The target is a polymerase nucleotidyl transferase domain-containing protein from Cyanobacteriota.

Target sequence: MKQAITAKVVKITTNKAEKILLNSGFNKKQAQVILSKVTNFCQHWKILEMSLFGSVLREDFRVDSDIDVLYRFAPNHGWDLFDIVQMKEELEEIFGRKVDLVNQEGLKNPYRRYEILKTHQLIYRHEQS

Starting binder sequence: MSDERRRRTAANAGFFARVMLDQYPGDFEGVMRVLKGLFKKYNPPEKYQKILIKAVEEEFRRQ

Predicted complex (target, then binder):
């Protein structure tokens, strides 16, 4: 089981992530398509973890609200700043909404860091075995 | 650098600035040095340089 290819270990995260998206106004078909695309996206962009945070996790989320996304790259990923701008636009196409991307390892403000890390919910995690 | 990449970056200048400042936390001079290096390497038109400089200055004030 632990010898499996990375993509095969996303199952537990997918079930929780689907519920989050259903509670945020996406229907089941939309949520499943989004999560399939997020999985491929994270594999391509060398993202080890991706989480949602902010209003998308609360009842005050609106259909026109930005989606707040926390992510963490693999070490030595090699992307430049122009690649990361492209990454943001691709993720916005996946969700059909504007996205606010935050790099987990770049959080410096202790109040912002505490608030985001306290409230985020994982939707993708790469497994290394 | 293609015109498409220049236009895309300018349209997302605030995000570009936040990513730069996250990489060099508290180091405005370091961010500006890296930004000037990117301008030298890619030689974008001056209007794009001004857009990105302004975005970095605005984001630094916000933080």
């Amino acid at each position: 089981m632990k010898q499996a290819i990375t993509a095969k270990v996303v199952k537990i995260t997918t079930n929780k992530a689907e519920k989050i998206l259903l509670n945020s106004g996406f229907n089941k078909k939309q949520a499943q398509v989004i999560l399939s695309k997020v999985t491929n996206f994270c594999q391509h962009w060398k993202i080890l973890e991706m989480s949602l945070f902010g209003s998308v996790l609360r009842e005050d989320f609106r259909v026109d609200s930005d989606i707040d996304v926390l992510y963490r790259f693999a070490p030595n990923h090699g992307w430049d700043l122009f690649d990361i701008v492209q990454m943001k636009e691709e993720l916005e196409e996946i969700f059909g909404r504007k996205v606010d991307l935050v790099n987990q390892e770049g959080l410096k403000n202790p109040y912002r860091r505490y608030e985001i890390l306290k409230t985020h919910q994982l939707i993708y995690r790469h497994e290394q075995s | 650098m293609s015109d498409e990449r220049r236009r895309r970056t300018a349209a997302n200048a605030g995000f570009f600035a936040r990513v730069m400042l996250d990489q060099y936390p508290g180091d405005f001079e370091g961010v500006m040095r890296v930004l000037k290096g990117l301008f030298k390497k890619y030689n974008p038109p001056e209007k794009y340089q001004k857009i990105l400089i302004k975005a970095v200055e605005e984001e630094f004030r916000r933080q």

Every structure and every effect on binding described here was computed, not measured in an experiment.

Step 1 made the binder changes Arg5→Ala + Asn12→Phe, and computed binding fell steeply. Both positions lay in helix 1, where Arg5 had formed a salt bridge with target Asp80 and Asn12 had hydrogen-bonded to target Lys88 and Glu89. Neither new side chain could make such bonds. The variant could not be placed reliably, and each change's share of the loss remained unknown.

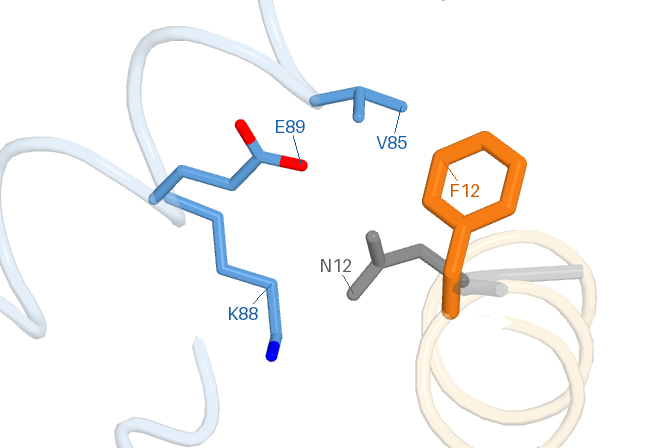
Asn12→Phe, with the old side chain in gray, the new one in orange, and target Val85, Lys88 and Glu89 in blue. Each close-up shows one of several predicted models, with close polar atoms joined by dashes; only those that persist from model to model count as bonds in the text.

Step 2, Arg8→Thr + Phe16→Tyr, was strongly disfavored by the calculation relative to the starting design. In helix 1, Arg8 had paired with target Glu89, while Phe16 had rested against target Leu81, Phe82 and Val85. No dependable complex emerged. Losing the charge or pushing a hydroxyl into a hydrophobic patch could each have contributed.

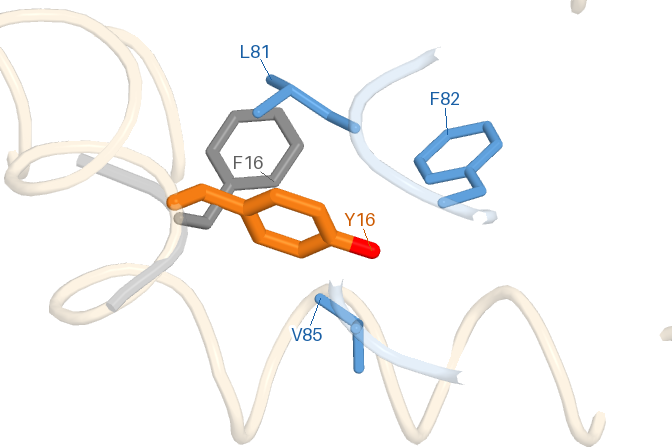
Phe16→Tyr beside target Leu81, Phe82 and Val85.

In step 3, Phe15→Met sent computed binding far down. The ring, on helix 1, had lain against target Ile84, Val85, Lys88 and Leu101, and without it the binder's placement became uncertain. Methionine is also hydrophobic, which suggested that this site needed the breadth and rigidity of a ring as well.

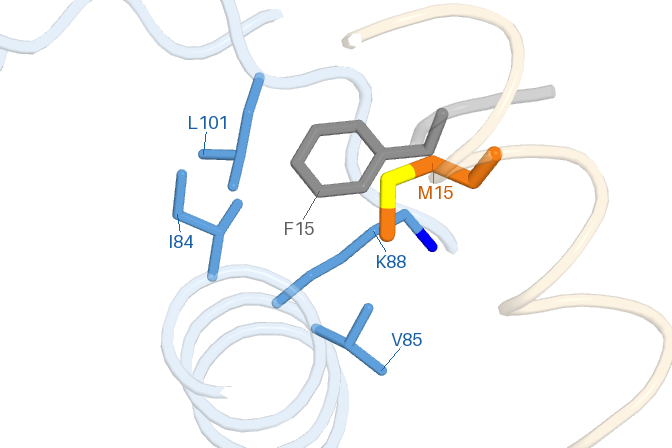
Phe15→Met among target Ile84, Val85, Lys88 and Leu101.

Step 4 combined Ala11→Met + Asp22→Ala, and computed binding went down. Of these helix 1 residues, Ala11 had made no lasting contact, and Asp22 had touched target Gly106. The new complex was too uncertain to reveal the cause.

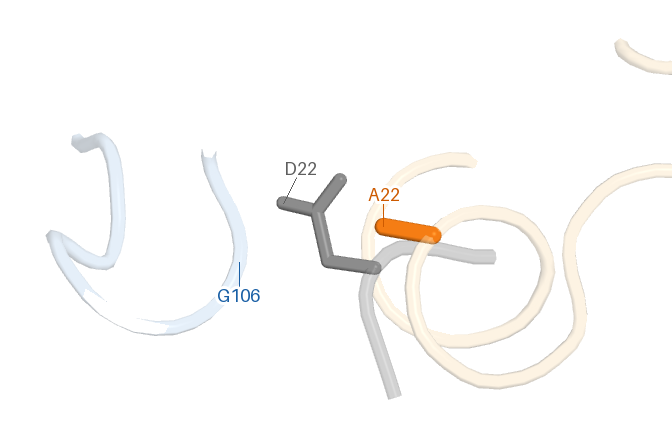
Asp22→Ala near target Gly106.

With Arg8→Tyr + Phe15→Leu in step 5, computed binding dropped sharply. The binder gave up both the charge facing target Glu89 and the ring beside target Ile84 and Leu101. No reliable arrangement was predicted, and the two effects could not be separated.

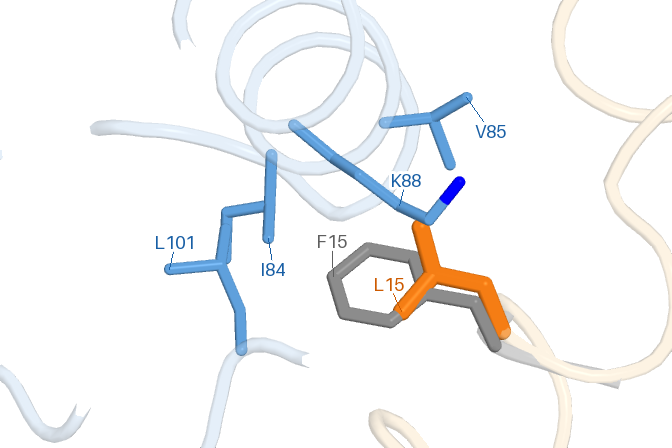
Phe15→Leu, laid onto the earlier design's pose, with target Ile84, Val85, Lys88 and Leu101.

In step 6, Phe16→Ala raised computed binding. Where the ring had reached target Leu81, Phe82 and Val85, alanine touched only Leu81. Binder Arg8 lost its contact with target Val85, but Leu38 in the binder's helix 2 now met target Asp80. The ring may have crowded the interface, so that removing it let the surfaces settle together. This variant became the best design so far.

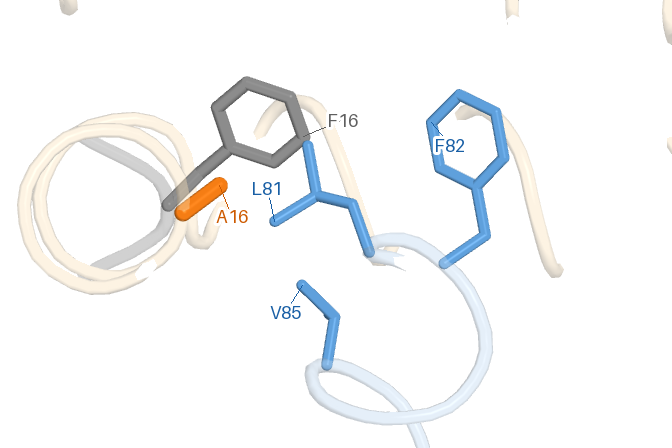
Phe16→Ala beside target Leu81, Phe82 and Val85.

Step 7 applied Arg8→Asn + Ala16→Val to that design, and the calculation disfavored it. Asn8 still touched target Glu89 but had no charge for a salt bridge. Val16 stayed against target Leu81, while binder Val19 and Asp22 lost touch with target Ile84 and Gly106, respectively. Either the missing charge or the branched side chain could have been responsible.

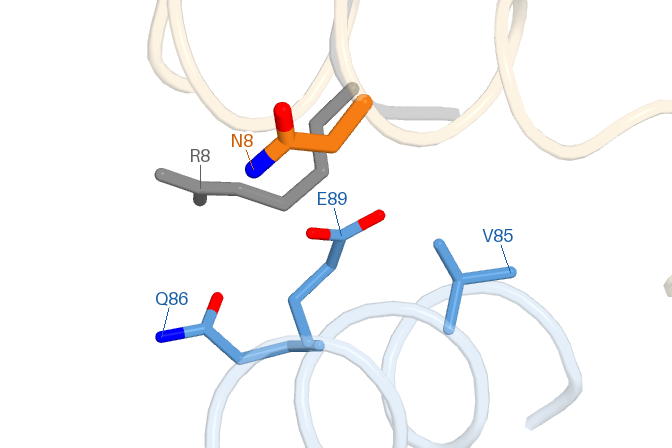
Arg8→Asn with target Val85, Gln86 and Glu89.

Leu52→Ile, in step 8, left computed binding about level. Leucine had reached from helix 3 to target Phe82, whereas isoleucine, branched nearer the backbone, made no consistent contact. A hydrogen bond gained between binder Arg18 and the backbone of target Leu101 may have compensated. Leu52 was kept.

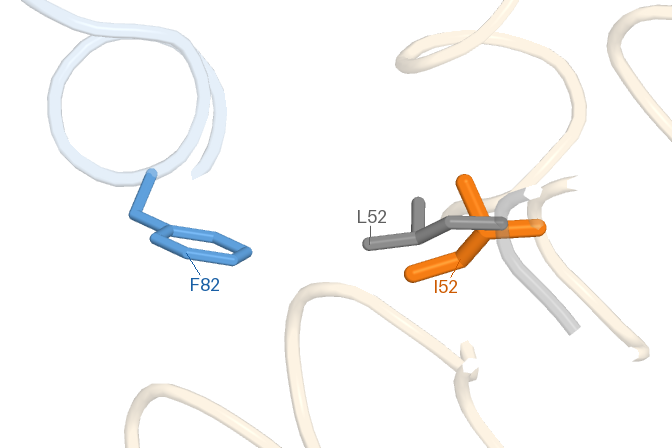
Leu52→Ile near target Phe82.

Step 9, Phe15→Ile + Ala16→Val, was heavily disfavored by the calculation. It put β-branched residues side by side in helix 1, where the originals had covered the patch around target Leu81 and Ile84, and no trustworthy complex resulted. Step 3 made the missing ring a likely cause, although β-branched residues also tend to suit helices poorly.

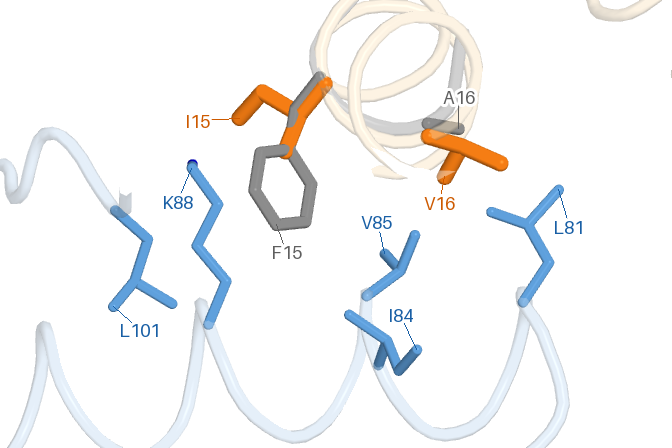
Phe15→Ile + Ala16→Val, laid onto the earlier design's pose, with target Leu81, Ile84, Val85, Lys88 and Leu101.

Step 10 introduced Phe15→Ser, and computed binding plunged. The model no longer settled on a clear placement. Small, polar serine presumably could not cover the nonpolar surface offered by target Ile84, Val85, Leu101 and the hydrocarbon stem of Lys88.

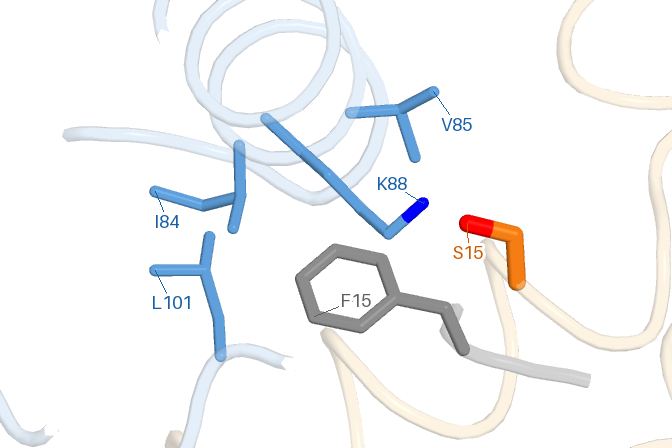
Phe15→Ser among target Ile84, Val85, Lys88 and Leu101.

Step 11, Pro44→Met, was favored by the calculation. Proline, in the loop after helix 2, had made no persistent contact, but methionine reached target Phe82. Its long, flexible side chain probably helped bury that ring, though freeing the loop backbone may also have mattered. Met44 joined Ala16 in the best design so far.

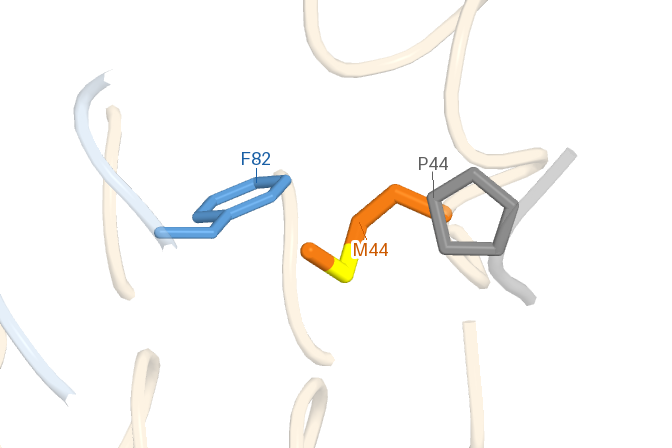
Pro44→Met next to target Phe82.

In step 12, Arg8→Pro lowered computed binding. The salt bridge to target Glu89 gave way to a contact with target Phe82. Binder Met1 and Thr9 lost their hold on that ring, and binder Arg5 lost the salt bridge it had by then formed with target Asp83. Proline lacks a backbone NH and may have distorted helix 1.

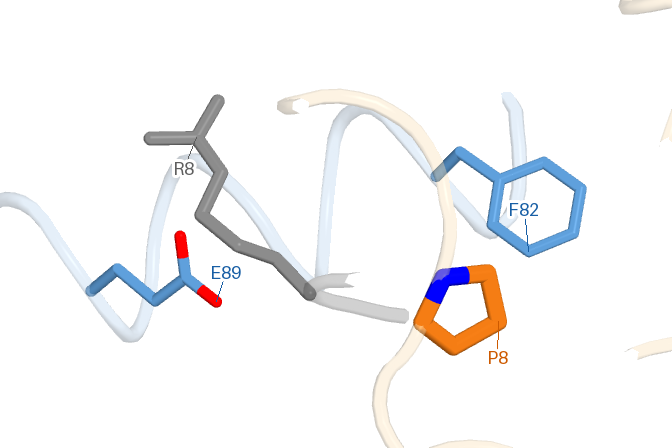
Arg8→Pro with target Phe82 and Glu89.

Step 13 paired Phe15→Tyr + Leu38→Val, and computed binding went down by a wide margin. Tyr15 gained a hydrogen bond to the backbone of target Leu101 but no longer touched target Val85. In helix 2, Val38 met target Phe82 in place of Asp80 and Leu81, and binder Lys41 lost its salt bridge to Asp80. The added hydrogen bond apparently did not offset these losses, though neither change was tested alone.

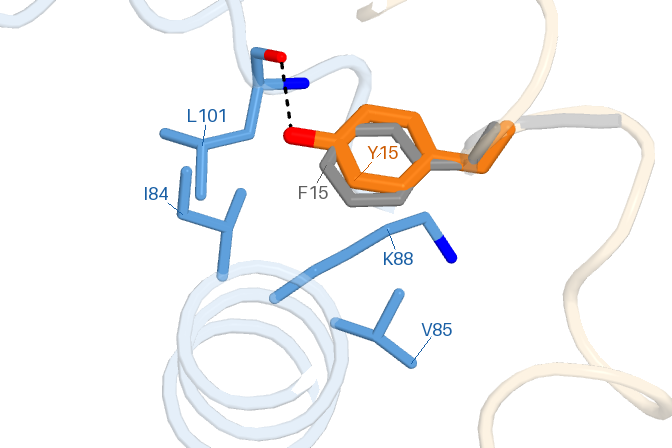
Phe15→Tyr among target Ile84, Val85, Lys88 and Leu101.

After Asn12→Arg + Ala16→Leu in step 14, computed binding was essentially unchanged. Arg12 traded hydrogen bonds with target Lys88 and Glu89 for a salt bridge to Glu89. Leu16 spread over target Leu81, Phe82 and Val85, and binder Leu35 and Phe39 reached Phe82, but binder Val19 left Leu81. Gains and losses may have cancelled, and neither change was carried forward.

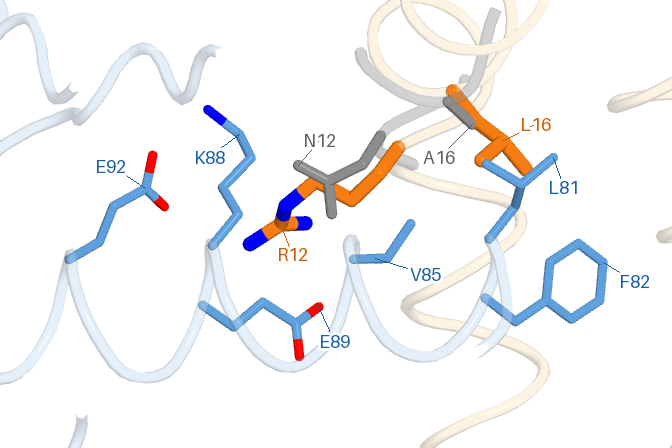
Asn12→Arg + Ala16→Leu with target Leu81, Phe82, Val85, Lys88, Glu89 and Glu92.

Step 15 combined Met20→Leu + Asp22→Ala, and computed binding went up. Near the end of helix 1, Leu20 kept the contact with target Leu81, while Ala22 only grazed target Gly106 and Lys108. Elsewhere, binder Leu35 and Phe39 closed in on target Phe82, and binder Arg5 lay against target Gln86, suggesting a snugger overall fit. Asp22→Ala had also appeared in the disfavored step 4, with another partner and background, so neither change could be credited alone. Both entered the best design so far.

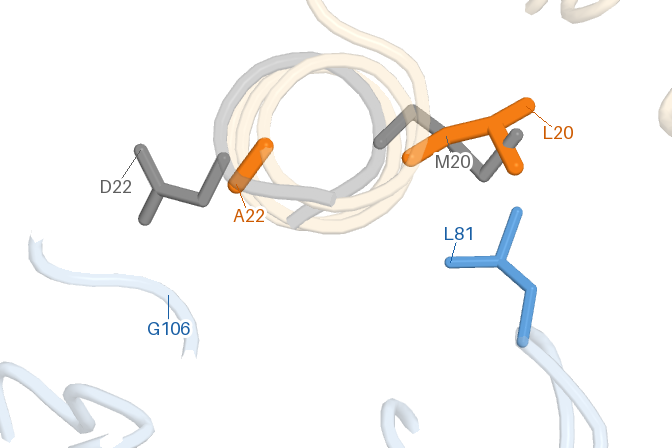
Met20→Leu + Asp22→Ala near target Leu81 and Gly106.

Step 16, Leu52→Pro, was strongly disfavored by the calculation. Position 52 lost its contact with target Phe82, and the binder shifted on the target. Binder Phe15 and Ala16 picked up target Tyr71 and Ile84, respectively, but binder Arg5 lost its bonds to target Phe82 and Asp83. Since isoleucine had given up the same position 52 contact without a net penalty, disruption of helix 3 by proline was the likelier cause.

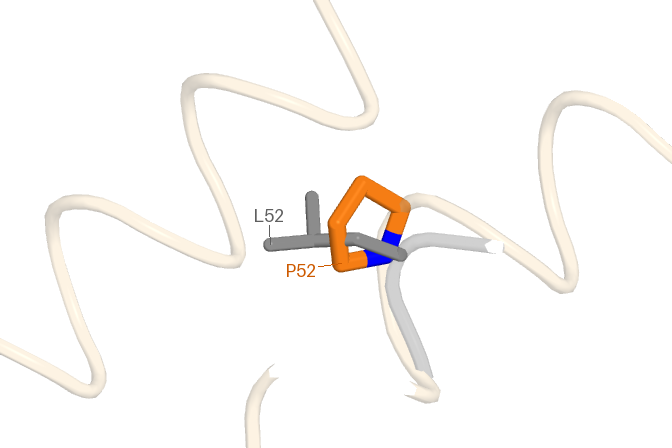
Leu52→Pro, with the old binder laid onto the new pose and no target residue near enough to draw.

In step 17, Arg5→Val brought computed binding down. From helix 1, arginine had formed a salt bridge with target Asp83 and hydrogen bonds with target Gln86 and the backbone of Phe82. Short, nonpolar valine made no regular contact, and binder Leu35 and Phe39 also parted from Phe82. A new salt bridge from binder Arg7 to target Glu89 apparently did not make up for this.

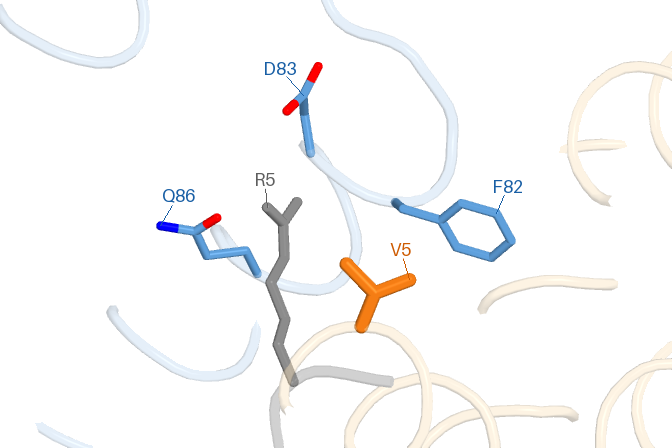
Arg5→Val with target Phe82, Asp83 and Gln86.

The best design overall came from step 15 and carried Phe16→Ala + Met20→Leu + Asp22→Ala + Pro44→Met. Its computed binding was far above that of the start, and its interface was predicted with confidence.

Final binder sequence: MSDERRRRTAANAGFAARVLLAQYPGDFEGVMRVLKGLFKKYNMPEKYQKILIKAVEEEFRRQ

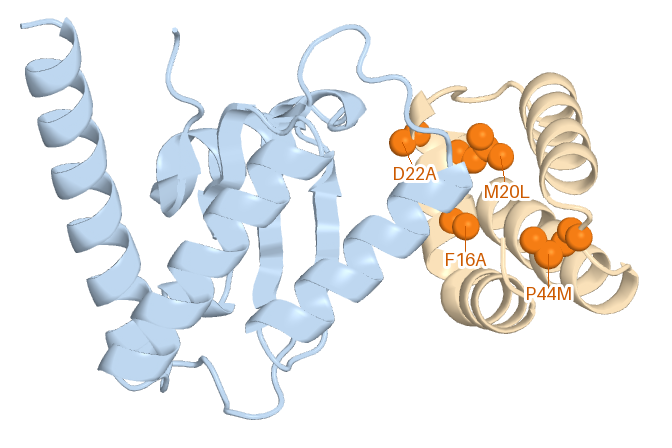
The whole final complex, with the target in pale blue, the binder in pale orange, and side chains that differ from the start as orange spheres.

The predictions favored a binder that covered the target's hydrophobic Leu81, Phe82, Ile84, Val85 and Leu101. The clearest preference was for phenylalanine at binder position 15: methionine and serine were strongly disfavored alone, as were leucine, isoleucine and tyrosine in pairs. At position 16, alanine was favored over phenylalanine, although leucine was tolerated alongside Arg12. Binder Ala16, Val19 and Leu20 gave target Leu81 nonpolar neighbors, while binder Leu35, Leu38, Phe39, Tyr42, Met44 and Leu52 gathered around target Phe82.

Around that core, the predictions favored positive or hydrogen-bonding side chains on the binder: Arg5 for target Asp83 and Gln86, Arg8 and Asn12 for target Glu89, and Lys41 and Tyr42 for target Asp80. They argued against replacing Phe15, removing the arginines at positions 5 and 8, or putting proline into the helices at positions 8 and 52.